# Reading a minibinder's interface with a bacterial HPt domain

The target is a bacterial HPt domain-containing protein.

Target sequence: MSNNEPLINFSGISEMLYGDENFISEFSTAAVSSFTEFRENYRKYLLIRDEENFRKAGHKIKPVAMMLGVDQVVDEYEHAKTLIWEEKPEEDLKASAQKMQELCTRIIAELEEKT

Starting binder sequence: MSLVERLRKLREEAKSPQSKDSYEFLENFFGKRGNMSPEEDKRFYEKVMEIYEKMLKNPKYNRD

This is the structural model for those sequences.
């Protein structure tokens, strides 16, 4: 079984913004900035086990992720918190950081098509 | 009261970091938008609050 659907729910965003293409472009631009920052902060804070700043980054991205319908980001972020709490080995942190880097990069590419 | 002013007030009154971050993102996003008609302002506010309420009911998004 294959799933070729985009990660982002753009029909939901269009409904929220009443189909206003300029507004959708502006929202997408803001979201690119948010996910670019999150991608870097996720990797940085996870790999040094800085739980406080890691949680601040997660709190900041959650509303954006929900509006975009990209639950995968929140799911992996929540998983990564348990890696810190359970003191998992560095290789587990690196795997999560790589997965999130790939997710964010795909999300940013999809958003950039709408800017 | 404009949508942006309503969002700012909600951000200032919010007690959880998740709520503050949600309202801050929305405040900044709509703050970059130019003038909206009163009807547009009301429709966006209603939709935004509907989506935000769904987020608050989803444990995934409210988990600390």
């Amino acid at each position: 079984m294959s799933n070729n659907e985009p990660l982002i729910n753009f029909s939901g965003i269009s409904e929220m913004l009443y189909g206003d293409e300029n507004f959708i472009s502006e929202f997408s631009t803001a979201a690119v900035s948010s996910f670019t920052e999150f991608r870097e902060n996720y990797r940085k804070y996870l790999l040094i086990r800085d739980e406080e700043n890691f949680r601040k980054a997660g709190h900041k991205i959650k509303p954006v992720a929900m509006m975009l319908g990209v639950d995968q980001v929140v799911d992996e972020y929540e998983h990564a918190k348990t890696l810190i709490w359970e003191e998992k080995p560095e290789e587990d942190l690196k795997a999560s950081a790589q997965k999130m880097q790939e997710l964010c990069t795909r999300i940013i590419a999809e958003l950039e098509e709408k800017t | 009261m404009s949508l942006v002013e309503r969002l700012r007030k909600l951000r200032e009154e919010a007690k959880s970091p998740q709520s503050k971050d949600s309202y801050e993102f929305l405040e900044n996003f709509f703050g970059k938008r130019g003038n909206m008609s009163p009807e547009e302002d009301k429709r966006f506010y209603e939709k935004v609050m509907e989506i935000y309420e769904k987020m608050l009911k989803n444990p995934k998004y409210n988990r600390d």

All structures and binding outcomes here are a model's predictions, not measurements.

## The binder's loops and helices

Round 1. What does R33H/Y61R do in the binder's loops? The starting design has no reliably modelled placement on the target, so neither old residue has assignable contacts.

Result: Predicted binding is reduced, and the start remains the working design. The variant cannot be placed either, so contacts offer no explanation.

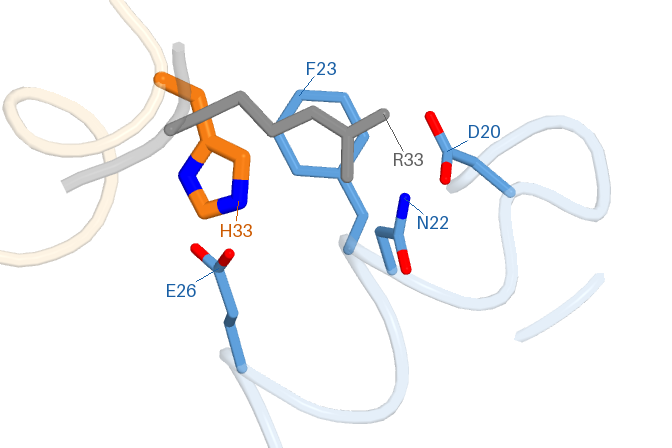
R33H near target D20, F23 and E26, with the old side chain gray, the new one orange and target residues blue. Dashes in these pictures mark polar contacts in a single prediction; only those that persist from model to model count as bonds in the text.

Round 2. How does R43K/M55F fare in the binder's third helix, where the old residues also lack defined partners?

Result: Predicted binding is essentially unchanged, and the pair is set aside. Swapping one positive side chain for another and adding a ring leaves the placement uncertain.

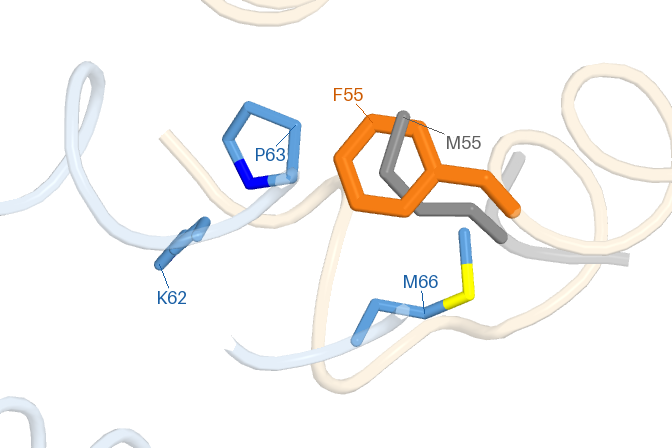
M55F beside target K62, P63 and M66.

Round 3. What if F29L replaces a ring in the binder's second helix, still without assigned contacts, with a smaller hydrophobic group?

Result: The substitution is predicted to be harmless, but brings no gain and is not kept. Binder L29 does settle against target F23 and F27, which suggests that this aromatic patch accepts a nonpolar partner.

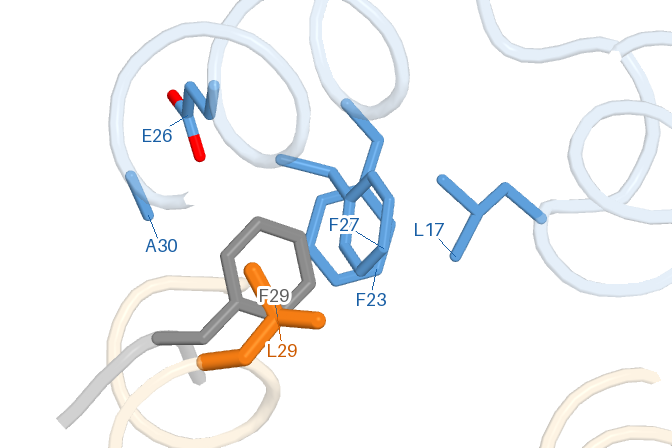
F29L among target L17, F23, E26, F27 and A30.

Round 4. What follows from R43L/K60R, which removes a charge from the binder's third helix and conserves one in its tail? Neither old residue has a known partner.

Result: The variant scores about level with the working design and is dropped. How it would sit on the target is unresolved.

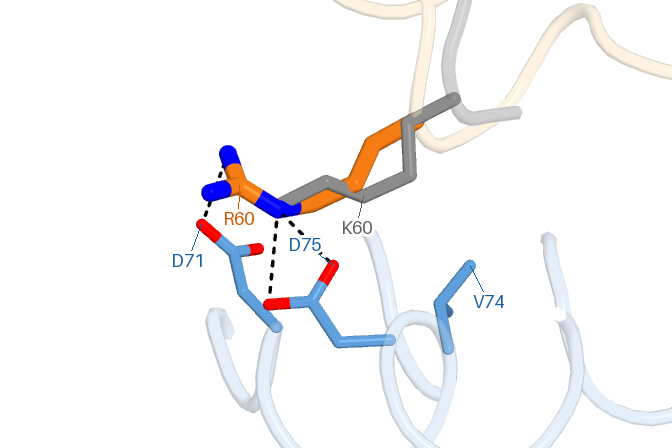
K60R near target D71, V74 and D75.

## Around target Y18 and F23

Round 5. How does R43K/F44Y compare? It keeps a positive charge and adds a hydroxyl to a ring, at binder positions whose contacts are so far undefined.

Result: Predicted binding is improved, and this becomes the working design, now with a defined placement. Binder K43 rests on target Y18, while binder Y44 lies against target L17, Y18 and F23 and hydrogen bonds to the L17 backbone. The new hydroxyl plausibly anchors the ring, although neither substitution is tested alone.

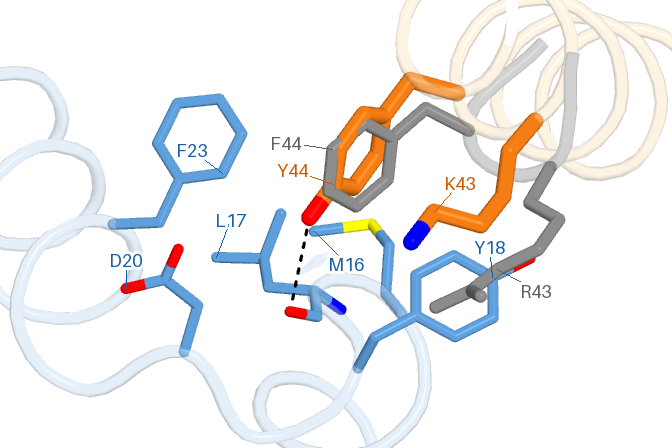
R43K/F44Y facing target L17, Y18 and F23.

Round 6. What does F29I/R33E do? Binder F29 touches target L17, F23, E26 and F27, and binder R33 lies on target F23 while forming salt bridges with D20 and E26.

Result: The pair is expected to reduce affinity and is discarded. The binder loses its clear placement, perhaps because glutamate faces two acidic residues, though losing the ring may also matter.

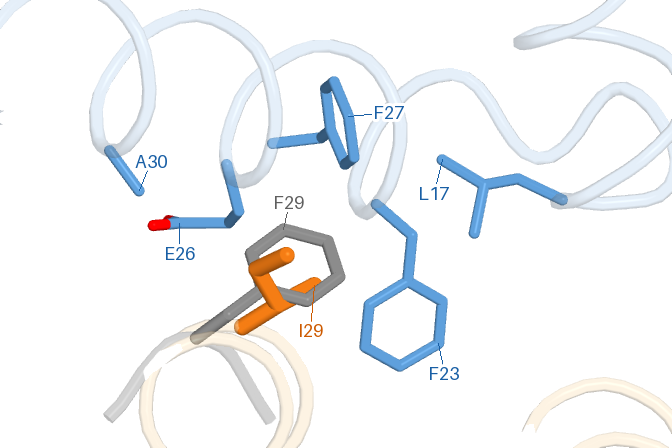
F29I near target L17, F23, E26 and F27.

## The binder's tail and third helix

Round 7. What happens with K43V/Y61V? Binder K43 touches target Y18, and binder Y61 nestles among target K62, A65, M66, D71 and V74, hydrogen bonding to D71.

Result: This is computed to be unfavorable and is not kept. No dependable complex emerges. Valine probably cannot fill tyrosine's niche and has no hydroxyl to offer, but the two effects are not separated.

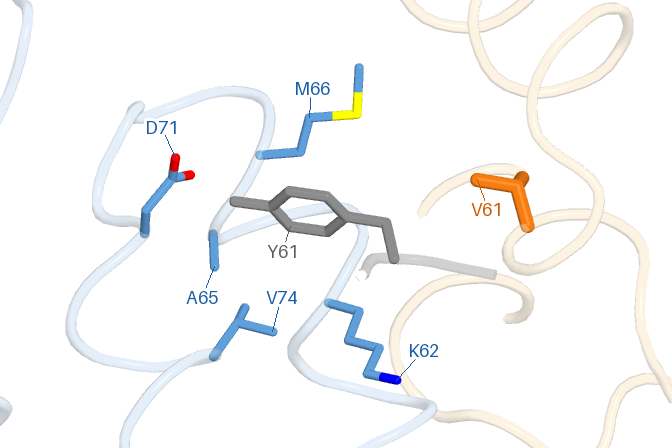
Y61V, overlaid on the earlier pose, among target K62, A65, M66, D71 and V74.

Round 8. How does Y44E/K60E fare? Binder Y44 contacts target L17, Y18 and F23. Binder K60 forms salt bridges with target D71 and D75, touches V74 and hydrogen bonds through its backbone to K62.

Result: Predicted binding is greatly reduced, so the working design stands. The variant has no settled position. Likely both changes hurt, one removing aromatic packing and the other turning charge attraction into repulsion.

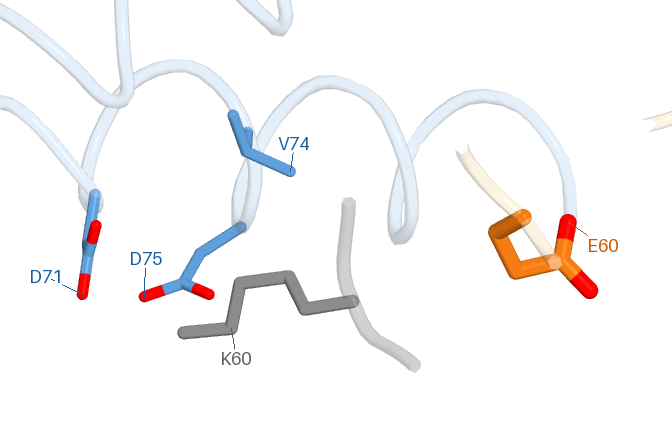
K60E, overlaid on the earlier pose, beside target D71, V74 and D75.

Round 9. What does K54S do, shortening a binder lysine that only grazes target M66?

Result: The substitution is predicted to be harmful and is dropped. Placement becomes uncertain, which so slight a contact hardly explains. Serine's weaker tendency to form helices may contribute.

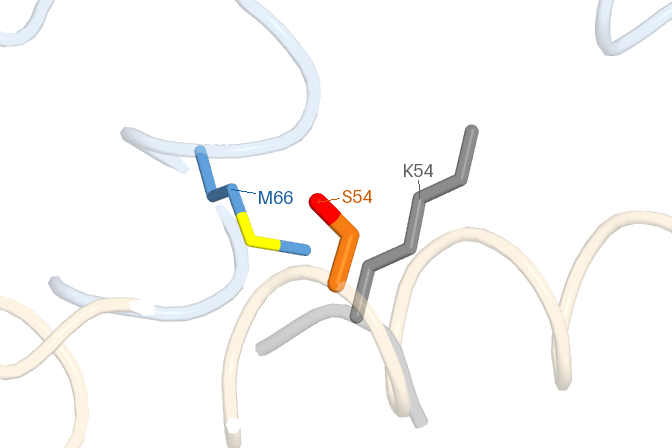
K54S next to target M66.

Round 10. What about M36I/M55I? Binder M36 has no consistent partner, while binder M55 lies against target P63 and M66.

Result: The variant scores below the working design and is set aside. It cannot be placed reliably. Isoleucine branches close to the backbone and may fit less easily than flexible methionine at either site.

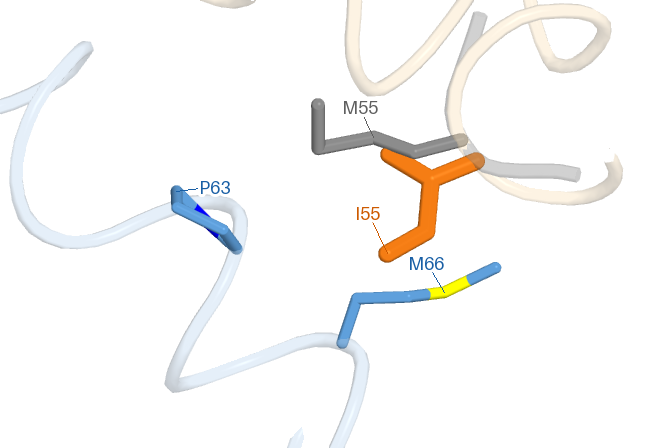
M55I beside target P63 and M66.

Round 11. How does R33M/K47R compare? Binder R33 pairs with target D20 and E26 and touches F23, and binder K47 touches target M16.

Result: Predicted binding is about unchanged, and neither substitution is kept. Binder M33 rests on target F23 and E26 without salt bridges, while binder R47 retains target M16 and adds packing and a hydrogen bond with Y18. Target F23 also trades binder F29 for M36. The salt bridges may be dispensable, or the gains may offset their loss.

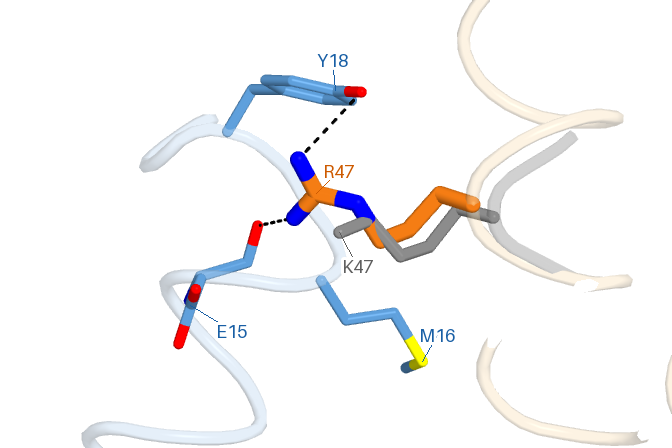
K47R near target E15, M16 and Y18.

## The target surface from F27 to P63

Round 12. What follows from F25K/F29Q in the binder's second helix? F25 contacts target F27, A30, V64 and M67, and binder F29 contacts target L17, F23, E26 and F27.

Result: The pair is expected to reduce affinity sharply and is discarded. No clear binding arrangement remains, probably because charged and polar groups are poor partners for this largely hydrophobic surface.

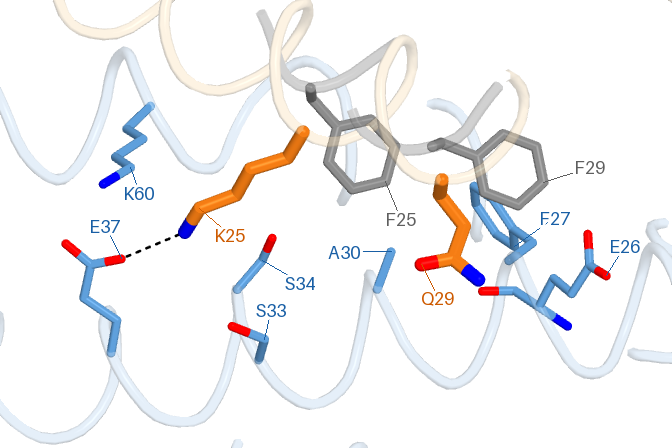
F25K/F29Q near target E26, F27, A30, S34 and K60.

Round 13. What does M55S/R63L do? Binder M55 lies on target P63 and M66. Binder R63 rests against target E78 in a salt bridge, and its backbone hydrogen bonds to target K62.

Result: Predicted binding is reduced, and the working design stays. The variant's placement is doubtful, and lost hydrophobic packing, the lost charge pair or both could be responsible.

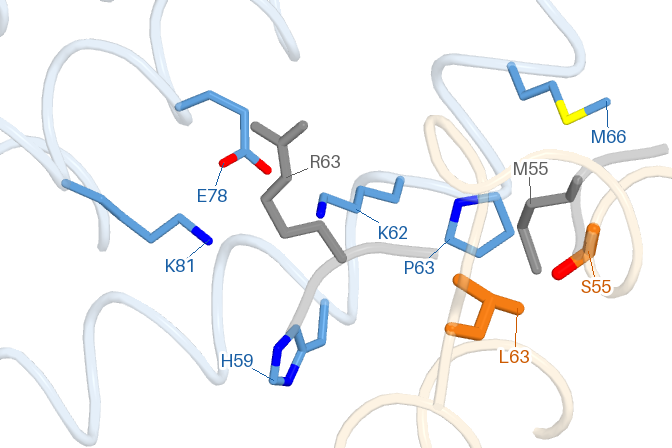
M55S/R63L, overlaid on the earlier pose, near target K62, P63, M66 and E78.

Round 14. What if Q18K replaces the binder glutamine that touches and hydrogen bonds to target H59?

Result: The change is computed to be roughly neutral and is not kept. Binder K18 still touches target H59, but the hydrogen bond now comes from binder D21, which may compensate. Nearby packing shifts, and binder E40 approaches the like-charged target D20.

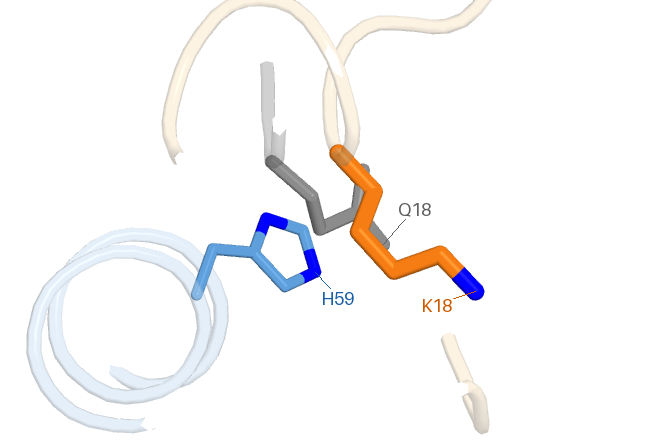
Q18K beside target H59.

Round 15. How does F25I fare, putting a smaller, branched side chain where the binder's ring meets target F27, A30, V64 and M67?

Result: Predicted binding is greatly improved, giving a new working design. Binder I25 lies against target K60 and P63 instead. Binder Q18 shifts its hydrogen bond to the backbone of target H59, and binder D21 gains one to that histidine. Binder F29 leaves target L17 and F23 and reaches A30. Less bulk seems to let the helix seat more favorably.

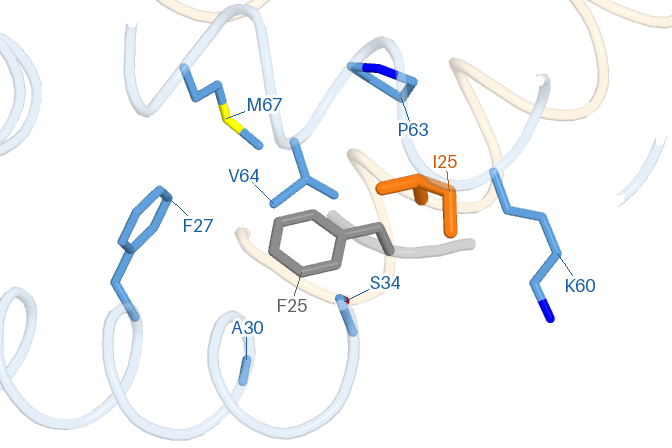
F25I among target F27, A30, K60, P63, V64 and M67.

Round 16. What happens with I25F/M55F? Binder I25 touches target K60 and P63, and binder M55 touches target K62, P63 and M66.

Result: The variant scores far below the working design and is dropped. Binder F55 keeps methionine's partners, but binder F25 returns to target F27, V64 and M67, and the hydrogen bonds from binder Q18 and D21 gained in round 15 disappear. That reversal points to position 25, though a cost from F55 is not excluded.

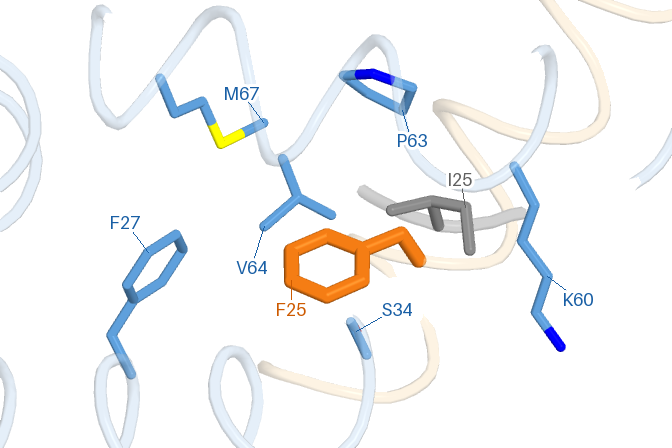
I25F among target F27, K60, P63, V64 and M67.

## Outlying binder positions and target H59

Round 17. What does N35G/Y52E do, changing a loop residue and a third-helix residue of the binder that have no lasting target contact?

Result: The pair is expected to enhance affinity and joins the working design. Neither new residue engages the target steadily, and binder I51 loses its contact with target M16, so contacts do not explain the gain. Glycine might ease the loop's turn, or glutamate might suit an exposed helical site.

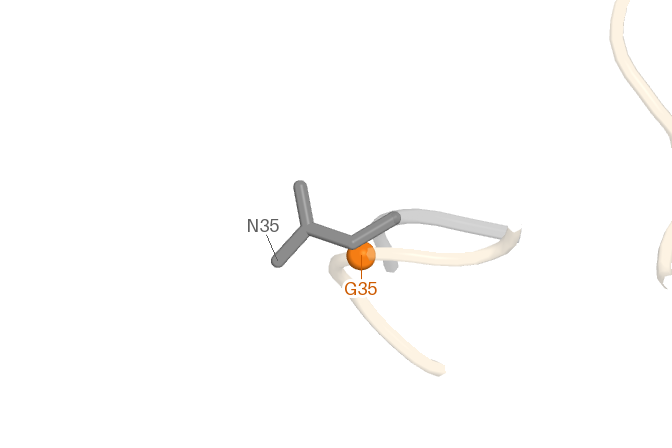
N35G, with no target residue close enough to be drawn.

Round 18. How does L3A/Q18D compare? Binder L3 has no regular target partner, while binder Q18 touches target H59 and K62 and hydrogen bonds to the H59 backbone.

Result: This is computed to be strongly unfavorable and is not kept. The binder no longer has a reliable placement. Since lysine is tolerated at position 18 in round 14, aspartate may be too short or unsuitably charged, and L3A might also loosen the binder's own fold.

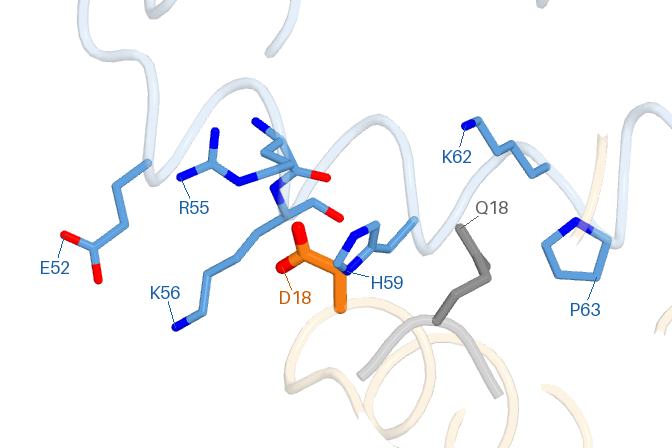
Q18D, overlaid on the earlier pose, near target R55, H59, K62 and P63.

## The interface as a whole

The best design comes from round 17 and carries F25I/N35G/R43K/F44Y/Y52E. Its predicted binding is far better than that of the start, and its interface is modelled with confidence.

Final binder sequence: MSLVERLRKLREEAKSPQSKDSYEILENFFGKRGGMSPEEDKKYYEKVMEIEEKMLKNPKYNRD

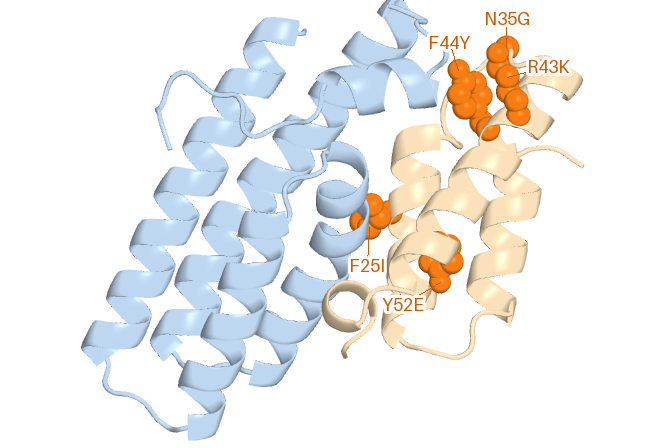
The whole final complex, with the target pale blue, the binder pale orange and side chains that differ from the start as orange spheres.

The predictions favor a hydrophobic center with carefully sized side chains. The clearest case is binder position 25, where isoleucine against target K60 and P63 far outperforms phenylalanine. Binder F29 covers target F27, A30, A31, V64 and M67, and binder M55 lies on target K62, P63 and M66.

Around that center, they favor polar groups matched to their partners: binder Y44 at the backbone of target L17, binder Q18 and D21 at target H59, and binder Y61 at target D71. Positive binder residues face the target's acids, R33 at D20 and E26 and K60 at D71 and D75, although methionine at 33 is tolerated alongside K47R.

They disfavor acidic residues at binder positions 18, 33, 44 and 60, polar replacements at 25 and 29, and shorter side chains at 54, 55 and 61. Apart from K54S, these warnings come from paired substitutions, so each position's share remains an inference.